Student: The chemical problem here is a mixed surface: a greasy strip along one helix, with positive charges at its edge and a polar loop beside it. How can one small protein satisfy all three? The target is a response regulatory domain-containing protein from Sphingobacteriaceae, and the binder is a 64-residue minibinder.
Target sequence: MNAQVKVLIADDNELMQTVMKALFSRLLHNPEIVVCANLKDTFSRLQQQSFDFLLLDINMPGGDSDPQSVQEILAIQPQLKICMFTGNDKNLLSHSYLEAGAIAFIQKDHKIPAALEDVLKSAFK
Starting binder sequence: NSIEDEIEDKLIEAILKGYLFLQKLKKKPPKGGGSKKAKKIEKILKKLLKFLIKFLEKFLKKQQ

This is the structural model for those sequences.
């Protein structure tokens, strides 16, 4: 994986934004990382710049993402690898997001570092 | 891993534990006399996490 991976993080929590930036920087070679704090800005940024990976929080101010959001994002960037990110129990909702086209679902718990590593290894073989 | 990587790992772990604890308090706030102590701990933890985040950000800038 010699090419620079371009990552978009859509999450409004500053703690999570910084932790996830640190994890992406450890797991990827010199990634380009952009952060959006709401769904509107996420859509706007996707219209302006191509990305390889999106970490998409479900609950954000101004509007939650849902499976239709995943479909709409993929209509803009069909090759984008979308990983959902949630504080809720992922087992209750993951089916609908995976059916919409998300490649993975990470629960916000202490296993985040291992979960992200597994997702990235699968996404960028 | 280098000692710097180990420090960064511990910092990330601490921030995640603090974050998860704060989320737990939002879902099940303590009641009664424990509420005053819990509110003080919550305020201190929020300040500590803001400091740790700024420290972690400095690690990220050094890598760039």
């Amino acid at each position: 994986m010699n090419a620079q991976v371009k990552v978009l993080i859509a999450d409004d929590n500053e703690l999570m934004q910084t932790v996830m930036k640190a994890l992406f920087s450890r797991l990827l070679h010199n990634p380009e990382i952009v952060v959006c704090a709401n769904l509107k800005d996420t859509f706007s940024r996707l219209q302006q710049q191509s990305f390889d990976f999106l970490l998409l929080d479900i609950n954000m101010p101004g509007g939650d993402s849902d499976p239709q959001s995943v479909q709409e994002i993929l209509a803009i960037q069909p090759q984008l690898k979308i990983c959902m990110f949630t504080g809720n129990d992922k087992n209750l909702l993951s089916h609908s997001y995976l059916e919409a086209g998300a490649i993975a679902f990470i629960q916000k718990d202490h296993k985040i570092p291992a979960a992200l590593e597994d997702v990235l290894k699968s996404a960028f073989k | 891993n280098s000692i710097e990587d180990e420090i960064e790992d511990k910092l990330i772990e601490a921030i995640l534990k603090g974050y998860l604890f704060l989320q737990k308090l939002k879902k099940k706030p303590p009641k009664g006399g424990g509420s005053k102590k819990a509110k003080k701990i919550e305020k201190i933890l929020k300040k500590l996490l803001k400091f740790l985040i700024k420290f972690l950000e400095k690690f990220l800038k050094k890598q760039q």

Tutor: Two binder helices share the work. Helix 1 runs along the target's Leu15, Met16, Val19, Ala22 and Leu23, with binder Asp5, Glu8 and Asp9 near target Arg26 and binder Leu20 at the loop residues Asp109 and His110. Helix 2 adds Leu49, Ile53, Leu56 and Leu60 against target residues from Leu15 to Ala22. The structures are models, and whether each change helps or hurts binding is likewise a computed forecast that no experiment has checked.

Student: The first variant is Leu20→Lys/Lys27→Tyr/Leu60→Phe. Leu20 lies against target Asp109 and His110, Lys27 only grazes Gly87, and Leu60 covers Lys21 and Ala22. What happens?

Tutor: Predicted affinity falls, so the starting design remains the parent sequence. Phe60 keeps its contacts and adds target Ser25, but Lys20 retains only a weak touch on Asp109 and Tyr27 finds nothing steady. Losing greasy contact at 20 may matter, though the three edits can't be separated.

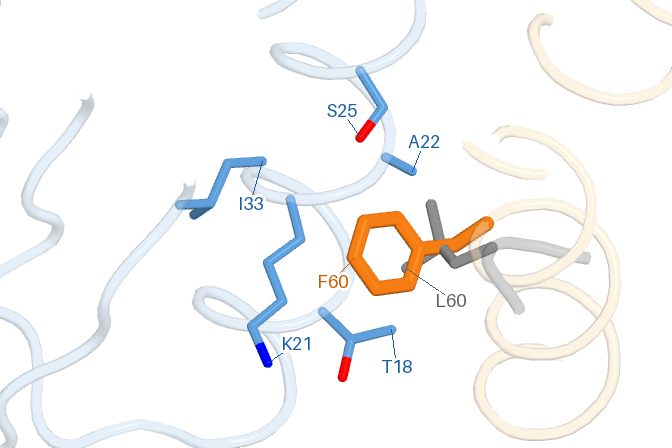
Leu60→Phe near target Lys21, Ala22 and Ser25, with the old side chain gray, the new one orange and the target's residues blue. Each close-up shows one of several predicted models, with close polar atoms joined by dashes; the text counts only contacts that most of the models share.

Student: Next, on the same parent, Tyr19→Phe/Leu20→Ile/Leu49→Met. Tyr19 reaches target Asn13, Leu15, Met16 and Lys108; Leu20 meets Asp109 and His110; Leu49 rests on Leu15. These look like gentle swaps.

Tutor: Even so, the modelled interface deteriorates, and the parent stays. Ile20 and Met49 keep their predecessors' contacts, while Phe19 holds Leu15 and Met16 but gives up Asn13 and Lys108. The lost hydroxyl could contribute, but nothing here isolates it.

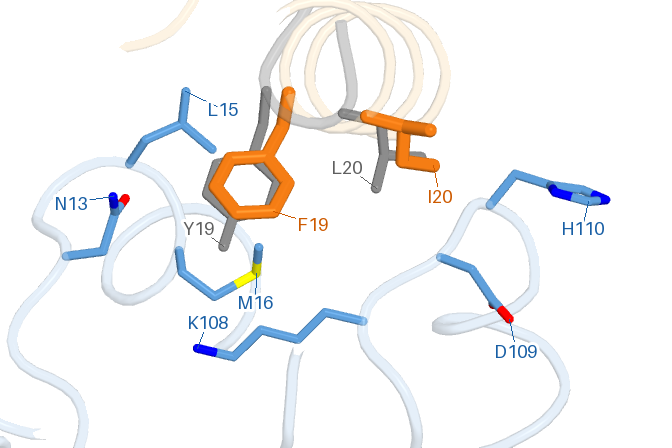
Tyr19→Phe and Leu20→Ile beside target Asn13, Leu15, Met16, Lys108, Asp109 and His110.

Student: Then Leu16→Phe/Tyr19→Phe/Leu60→Ile. Leu16 sits among target Met16, Val19, Ile112 and Pro113, and the other two have the contacts already described. Does a larger ring at 16 help?

Tutor: This variant loses predicted affinity too, and isn't carried forward. The model settles on no reliable placement, so there are no new contacts to interpret and the cause stays open.

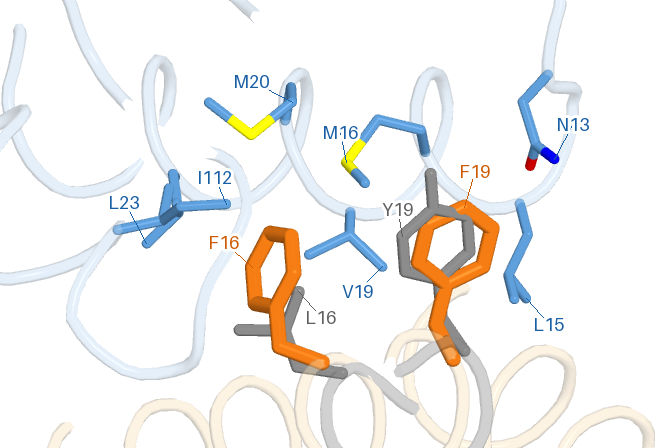
Leu16→Phe and Tyr19→Phe near target Asn13, Leu15, Met16, Val19 and Ile112.

Student: What about helix 2, with Ile53→Trp/Glu57→Tyr/Leu60→Asp? Ile53 touches target Leu15 and Thr18, Glu57 just brushes Thr18, and Leu60 covers Lys21 and Ala22.

Tutor: The modelled interface is worse, and the parent is unchanged. Trp53 actually gains: it adds Glu14 and a hydrogen bond to Thr18. Tyr57 still only brushes Thr18, and Asp60 is left with faint touches on Ala22 and Ser25. A charge replacing a greasy side chain at 60 is a plausible weak point, not a proven one.

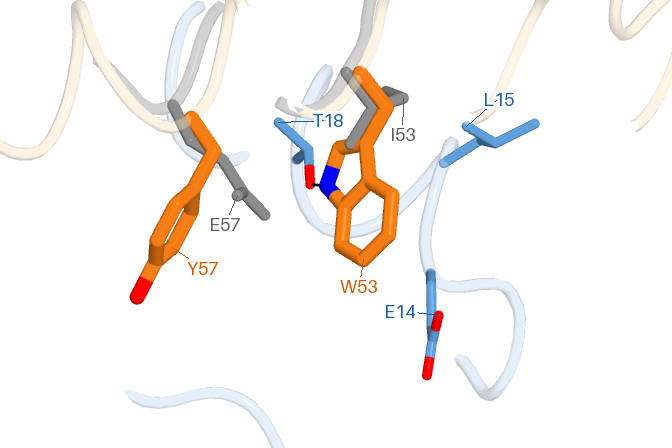
Ile53→Trp and Glu57→Tyr around target Glu14, Leu15 and Thr18.

Student: Now Tyr19→Phe/Leu20→Phe, two neighbouring aromatics. Tyr19 still spans Asn13, Leu15, Met16 and Lys108 of the target, and Leu20 meets Asp109 and His110.

Tutor: Here predicted affinity rises, and this variant becomes the parent sequence. Phe19 keeps Leu15 and Met16, while Phe20 reaches Met16, Lys108, Asp109, His110 and Ile112. The broader aromatic surface at 20 probably helps, since Tyr19→Phe was also present in two variants that fell.

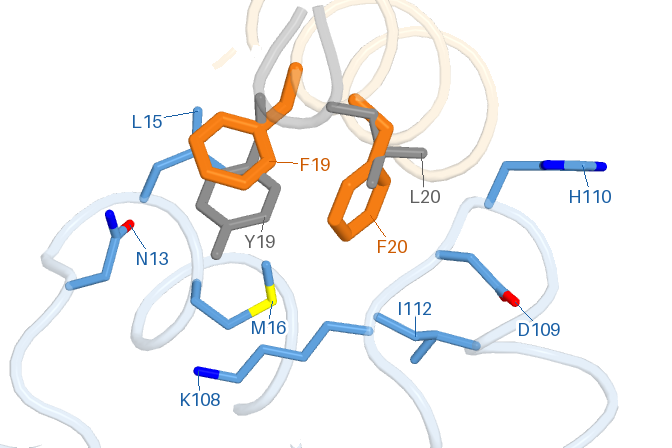
Tyr19→Phe and Leu20→Phe against target Leu15, Met16, Lys108, Asp109, His110 and Ile112.

Student: On that new parent comes Glu8→Met/Lys17→His/Ile53→His. Glu8 lies against target Arg26, Lys17 against His110, and Ile53 against Leu15 and Thr18. Isn't removing an acid beside an arginine risky?

Tutor: The modelled interface improves, and all three edits are carried forward. Met8 stays on Arg26 and adds Ala22, His17 keeps His110, and His53 makes only slight contact with Thr18. Met8 may gain by lying along both residues, while Asp9 still offers Arg26 a negative charge. The share of each edit is unknown.

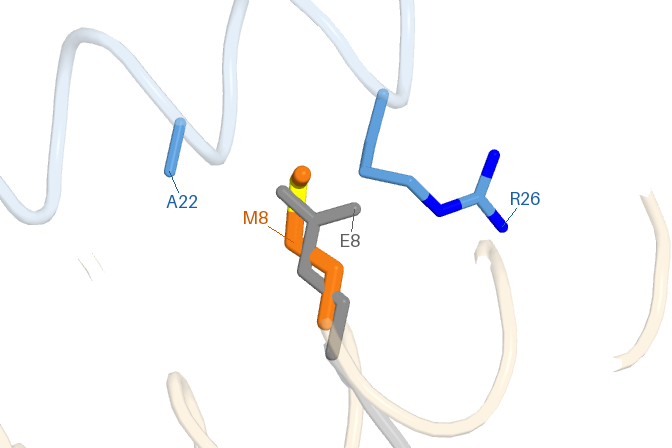
Glu8→Met beside target Ala22 and Arg26.

Student: Next, Glu13→Tyr/Leu16→His/Phe19→Tyr. Glu13 has no steady contact, Leu16 touches target Val19, Ile112 and Pro113, and Phe19 touches Leu15 and Met16.

Tutor: Predicted affinity drops steeply, and the parent stays. Yet Tyr13 gains Pro113, His16 keeps all its neighbours, and Tyr19 adds a hydrogen bond to Asn13. Contact lists don't explain the loss; a more polar side chain at 16 is one suspect.

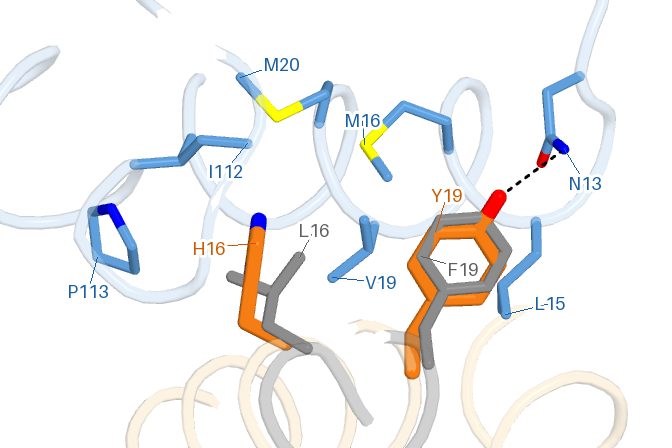
Leu16→His and Phe19→Tyr near target Asn13, Leu15, Met16, Val19, Ile112 and Pro113.

Student: How about Met8→Ala/Phe20→Lys/Gln63→Asn? Met8 covers target Ala22 and Arg26, Phe20 spans Lys108, Asp109, His110 and Ile112, and Gln63 touches Asn30.

Tutor: A large predicted loss, so the parent is kept. No dependable pose emerges. One plausible factor is Lys20, which swaps an aromatic ring for a positive charge close to the target's own Lys108.

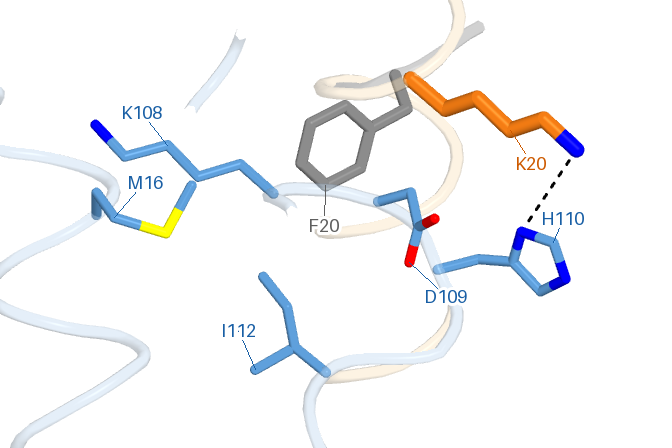
Phe20→Lys beside target Met16, Lys108, Asp109, His110 and Ile112.

Student: Then Ile15→Tyr/Leu52→Tyr. Ile15 touches target Leu15 and Val19; Leu52 touches Thr18, Val19 and Ala22. Could two tyrosines fit between the helices?

Tutor: The modelled interface deteriorates badly, and nothing is carried forward. Tyr15 keeps only Val19, and Tyr52 loses every steady contact. Both side chains are probably too bulky for this tight stretch, though they were tried only together.

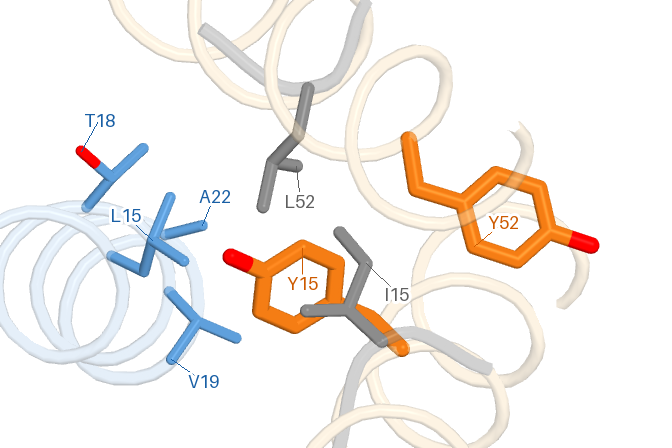
Ile15→Tyr and Leu52→Tyr near target Leu15, Thr18, Val19 and Ala22.

Student: If size is a problem at 52, what does Leu49→Glu/Leu52→His do? Leu49 rests on target Leu15 and Thr18, and Leu52 on Thr18, Val19 and Ala22.

Tutor: Predicted affinity again falls far, and the parent holds. The whole binder shifts. Glu49 has only a faint touch on Asn13, and His52 one on Leu15. Polar groups have replaced two greasy contacts, which likely weakens helix 2's grip.

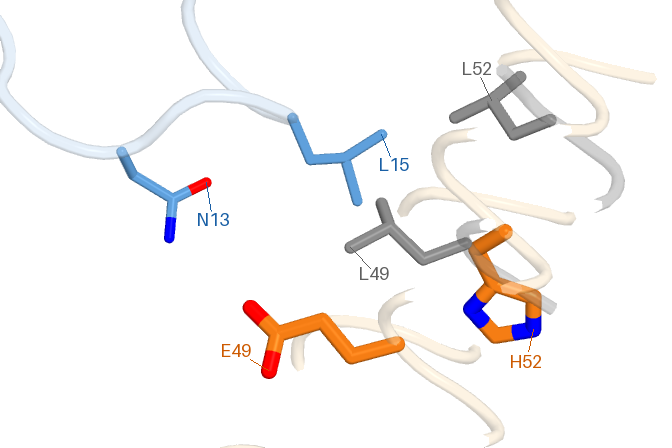
Leu49→Glu and Leu52→His near target Asn13 and Leu15, with the old binder laid onto the new pose.

Student: The next variant is Leu16→Gln/Leu60→Pro. Leu16 still meets target Val19, Ile112 and Pro113, while Leu60 now has only a weak touch on Ser25.

Tutor: The modelled interface is much worse, and the parent sequence stands. No trustworthy arrangement appears. Proline tends to disrupt helices and glutamine is polar where leucine is greasy, so either edit could be responsible.

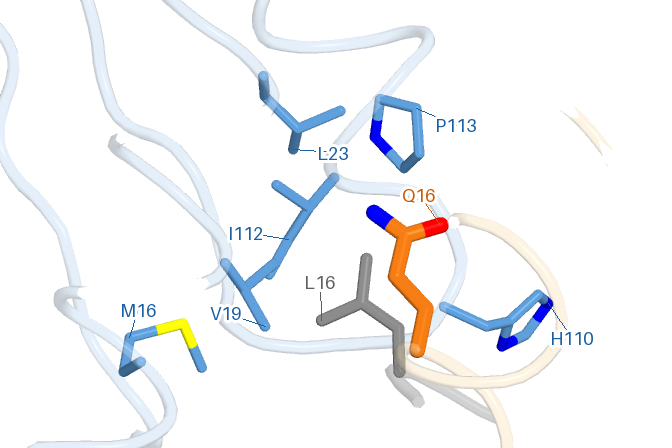
Leu16→Gln near target Met16, Val19, His110, Ile112 and Pro113.

Student: Does phenylalanine do better than tyrosine in Ile15→Phe/Leu52→Phe/Phe59→Asn? Ile15 and Leu52 have the same contacts as before, and Phe59 touches target Ser25.

Tutor: No, the predicted loss is large here as well, and the parent remains. Phe15 keeps Leu15 and Val19, but Phe52 and Asn59 have no steady contact. As phenylalanine is greasy, size looks a likelier problem at 52 than polarity alone.

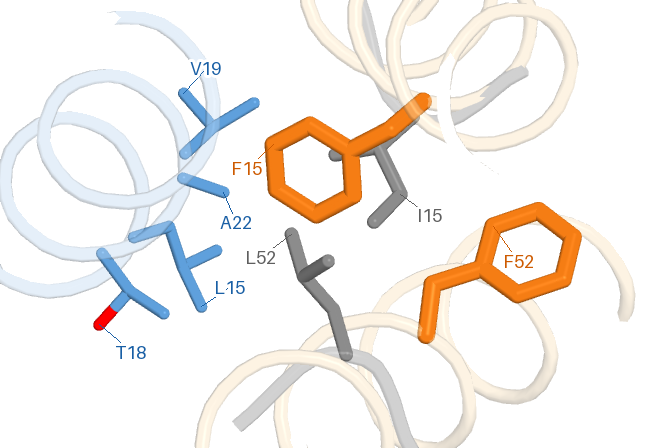
Ile15→Phe and Leu52→Phe around target Leu15, Thr18, Val19 and Ala22.

Student: Now Leu16→Ile/Leu56→Glu. Leu16 touches target Val19, Ile112 and Pro113, and Leu56 touches Lys21 and Ala22. Could the glutamate pair with that lysine?

Tutor: The model shows no such pairing, and predicted affinity falls heavily; the parent is retained. Glu56 keeps only Ala22, whereas Ile16 holds its contacts and adds His110. That points towards the charge at 56, without clearing the edit at 16.

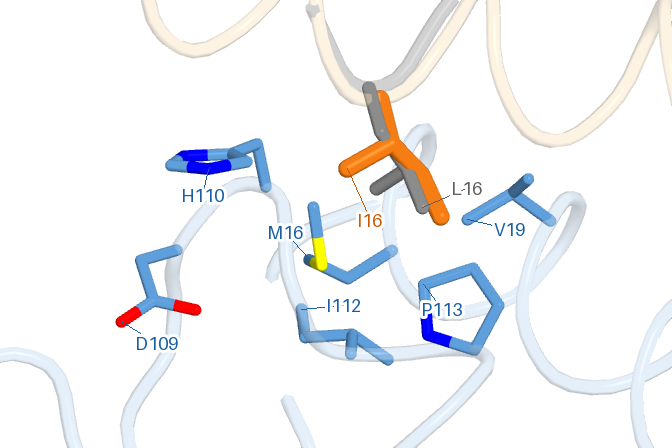
Leu16→Ile beside target Val19, His110, Ile112 and Pro113.

Student: Something milder: Ile12→Val/Lys46→Thr/Leu60→Met. Ile12 touches target Ala22 and Leu23, Lys46 nothing steady, and Leu60 only grazes Ser25.

Tutor: Predicted affinity rises, and this variant becomes the parent sequence. Val12 keeps Leu23 but not Ala22, Thr46 remains without contact, and Met60 now covers Lys21 and Ala22. Methionine's long, greasy side chain may account for that regained contact, but the gain belongs to the set.

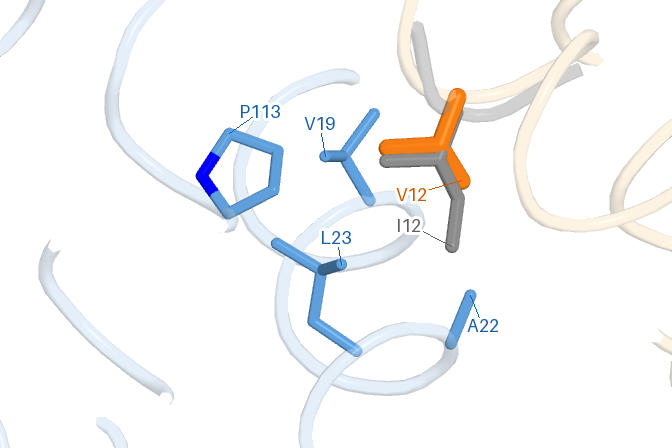
Ile12→Val near target Ala22 and Leu23.

Student: From this parent, Asp9→Ser/Phe20→Gly/Glu57→Arg. Asp9 forms a salt bridge with target Arg26, Phe20 spans Met16, Lys108, Asp109, His110 and Ile112, and Glu57 only brushes Thr18.

Tutor: The modelled interface deteriorates, and the parent stays. Ser9 and Gly20 have no steady contacts, while Arg57 brushes Thr18 as before. Losing a charge pair and a whole aromatic side chain is a reasonable explanation, in unknown proportions.

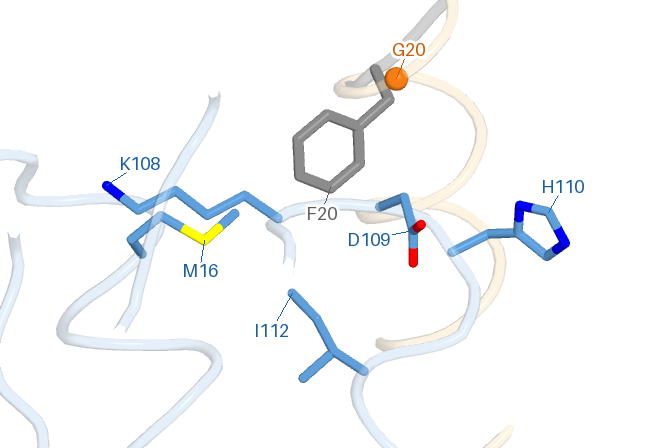
Phe20→Gly at target Met16, Lys108, Asp109, His110 and Ile112.

Student: Next, Met8→Phe/Leu16→Lys/Leu56→Asn. Met8 touches target Ala22, Leu16 touches Met16, Val19, Ile112 and Pro113, and Leu56 touches Thr18, Val19 and Ala22.

Tutor: A steep predicted drop, and the parent is unchanged. The model finds no convincing pose. Lys16 and Asn56 both put polarity where greasy side chains sat, which probably costs binding.

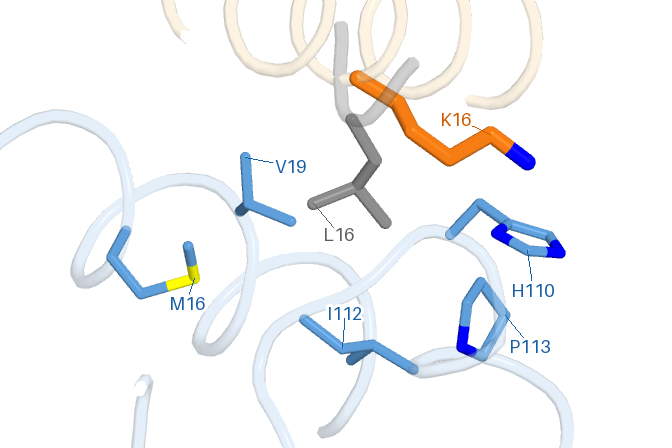
Leu16→Lys near target Met16, Val19, His110, Ile112 and Pro113.

Student: And Leu16→Ser/Phe19→Leu/Phe20→His? Leu16 and Phe20 have the contacts just listed, and Phe19 touches target Asn13, Leu15 and Met16.

Tutor: Predicted affinity collapses, so the parent stays. Ser16 makes only weak touches, Leu19 loses Asn13, and His20 keeps just a faint contact with Lys108. Smaller or more polar side chains probably leave much of the greasy surface uncovered.

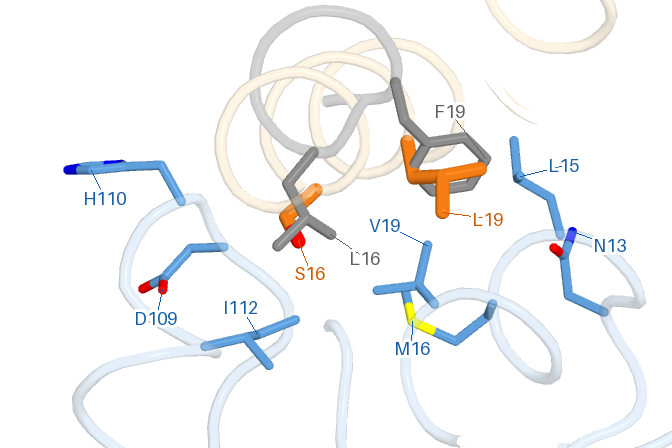
Leu16→Ser and Phe19→Leu near target Asn13, Leu15, Met16, Val19 and Ile112.

Student: Would restoring earlier residues matter, as in Val12→Ile/Phe19→Tyr/Lys31→Gln? Val12 touches target Leu23, Phe19 touches Asn13, Leu15 and Met16, and Lys31 has no steady contact.

Tutor: Predicted affinity is essentially level, and the parent is kept. Ile12 regains Ala22, and Tyr19 holds Leu15 and Met16 while hydrogen bonding to Asn13. Gln31 still touches nothing steadily. The similar shapes of the swapped residues may explain the small effect.

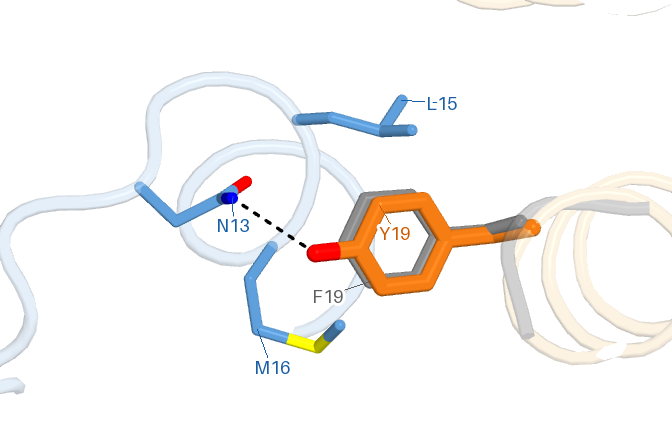
Phe19→Tyr beside target Asn13, Leu15 and Met16.

Student: Last, Asp9→Asn/Glu57→Asp. Asp9 has its salt bridge with target Arg26, and Glu57 its slight touch on Thr18.

Tutor: The modelled interface is worse, and the parent isn't replaced. Asn9 makes a hydrogen bond to Arg26, but being neutral it can't form the salt bridge. That is the likelier cause, as position 57 contributes little contact either way.

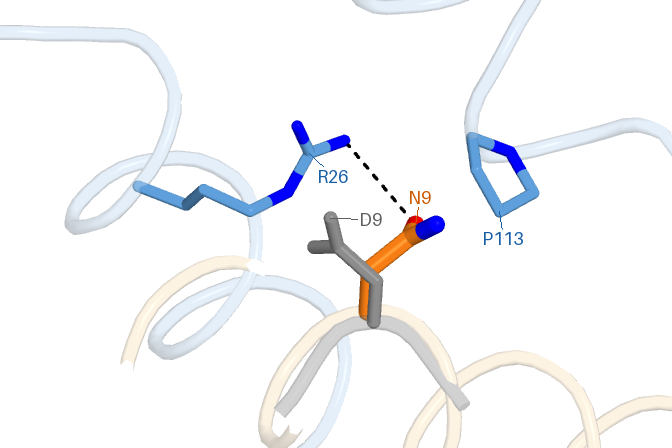
Asp9→Asn beside target Arg26.

Student: So which sequence stands at the end?

Tutor: The parent carrying Glu8→Met, Ile12→Val, Lys17→His, Tyr19→Phe, Leu20→Phe, Lys46→Thr, Ile53→His and Leu60→Met. Its predicted affinity is far above the starting design's.
Final binder sequence: NSIEDEIMDKLVEAILHGFFFLQKLKKKPPKGGGSKKAKKIEKILTKLLKFLHKFLEKFMKKQQ

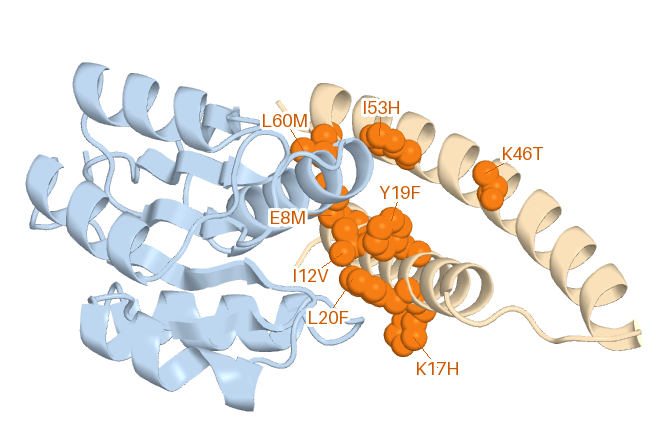
The whole final complex, with the target pale blue, the binder pale orange and the side chains that differ from the start as orange spheres.

Student: What does this target want from a binder, then?

Tutor: The predictions favor a greasy core with one well-placed acid. On helix 1, they favor leucine at 16, against target Val19, Ile112 and Pro113; every replacement tried there came in a losing variant, though never alone. Position 20 favors phenylalanine, which spans target Met16, the Lys108 to His110 loop and Ile112; lysine, glycine, histidine and isoleucine all appeared in losing sets. Position 19 suits an aromatic, with phenylalanine and tyrosine nearly interchangeable. Asp9 should keep its negative charge for target Arg26.

On helix 2, compact leucine looks best at 52, and leucine at 56, facing target Thr18, Val19 and Ala22. Position 60 favors flexible, greasy methionine over target Lys21 and Ala22. Methionine at 8 and histidine at 53 arrived together in a winning set, so their separate value is uncertain.

What to avoid is charge or strong polarity at 16, 20, 49, 52 and 56, bulky rings at 52, and proline or aspartate at 60. Most of these warnings come from combined edits, so they are best treated as leads to test one at a time.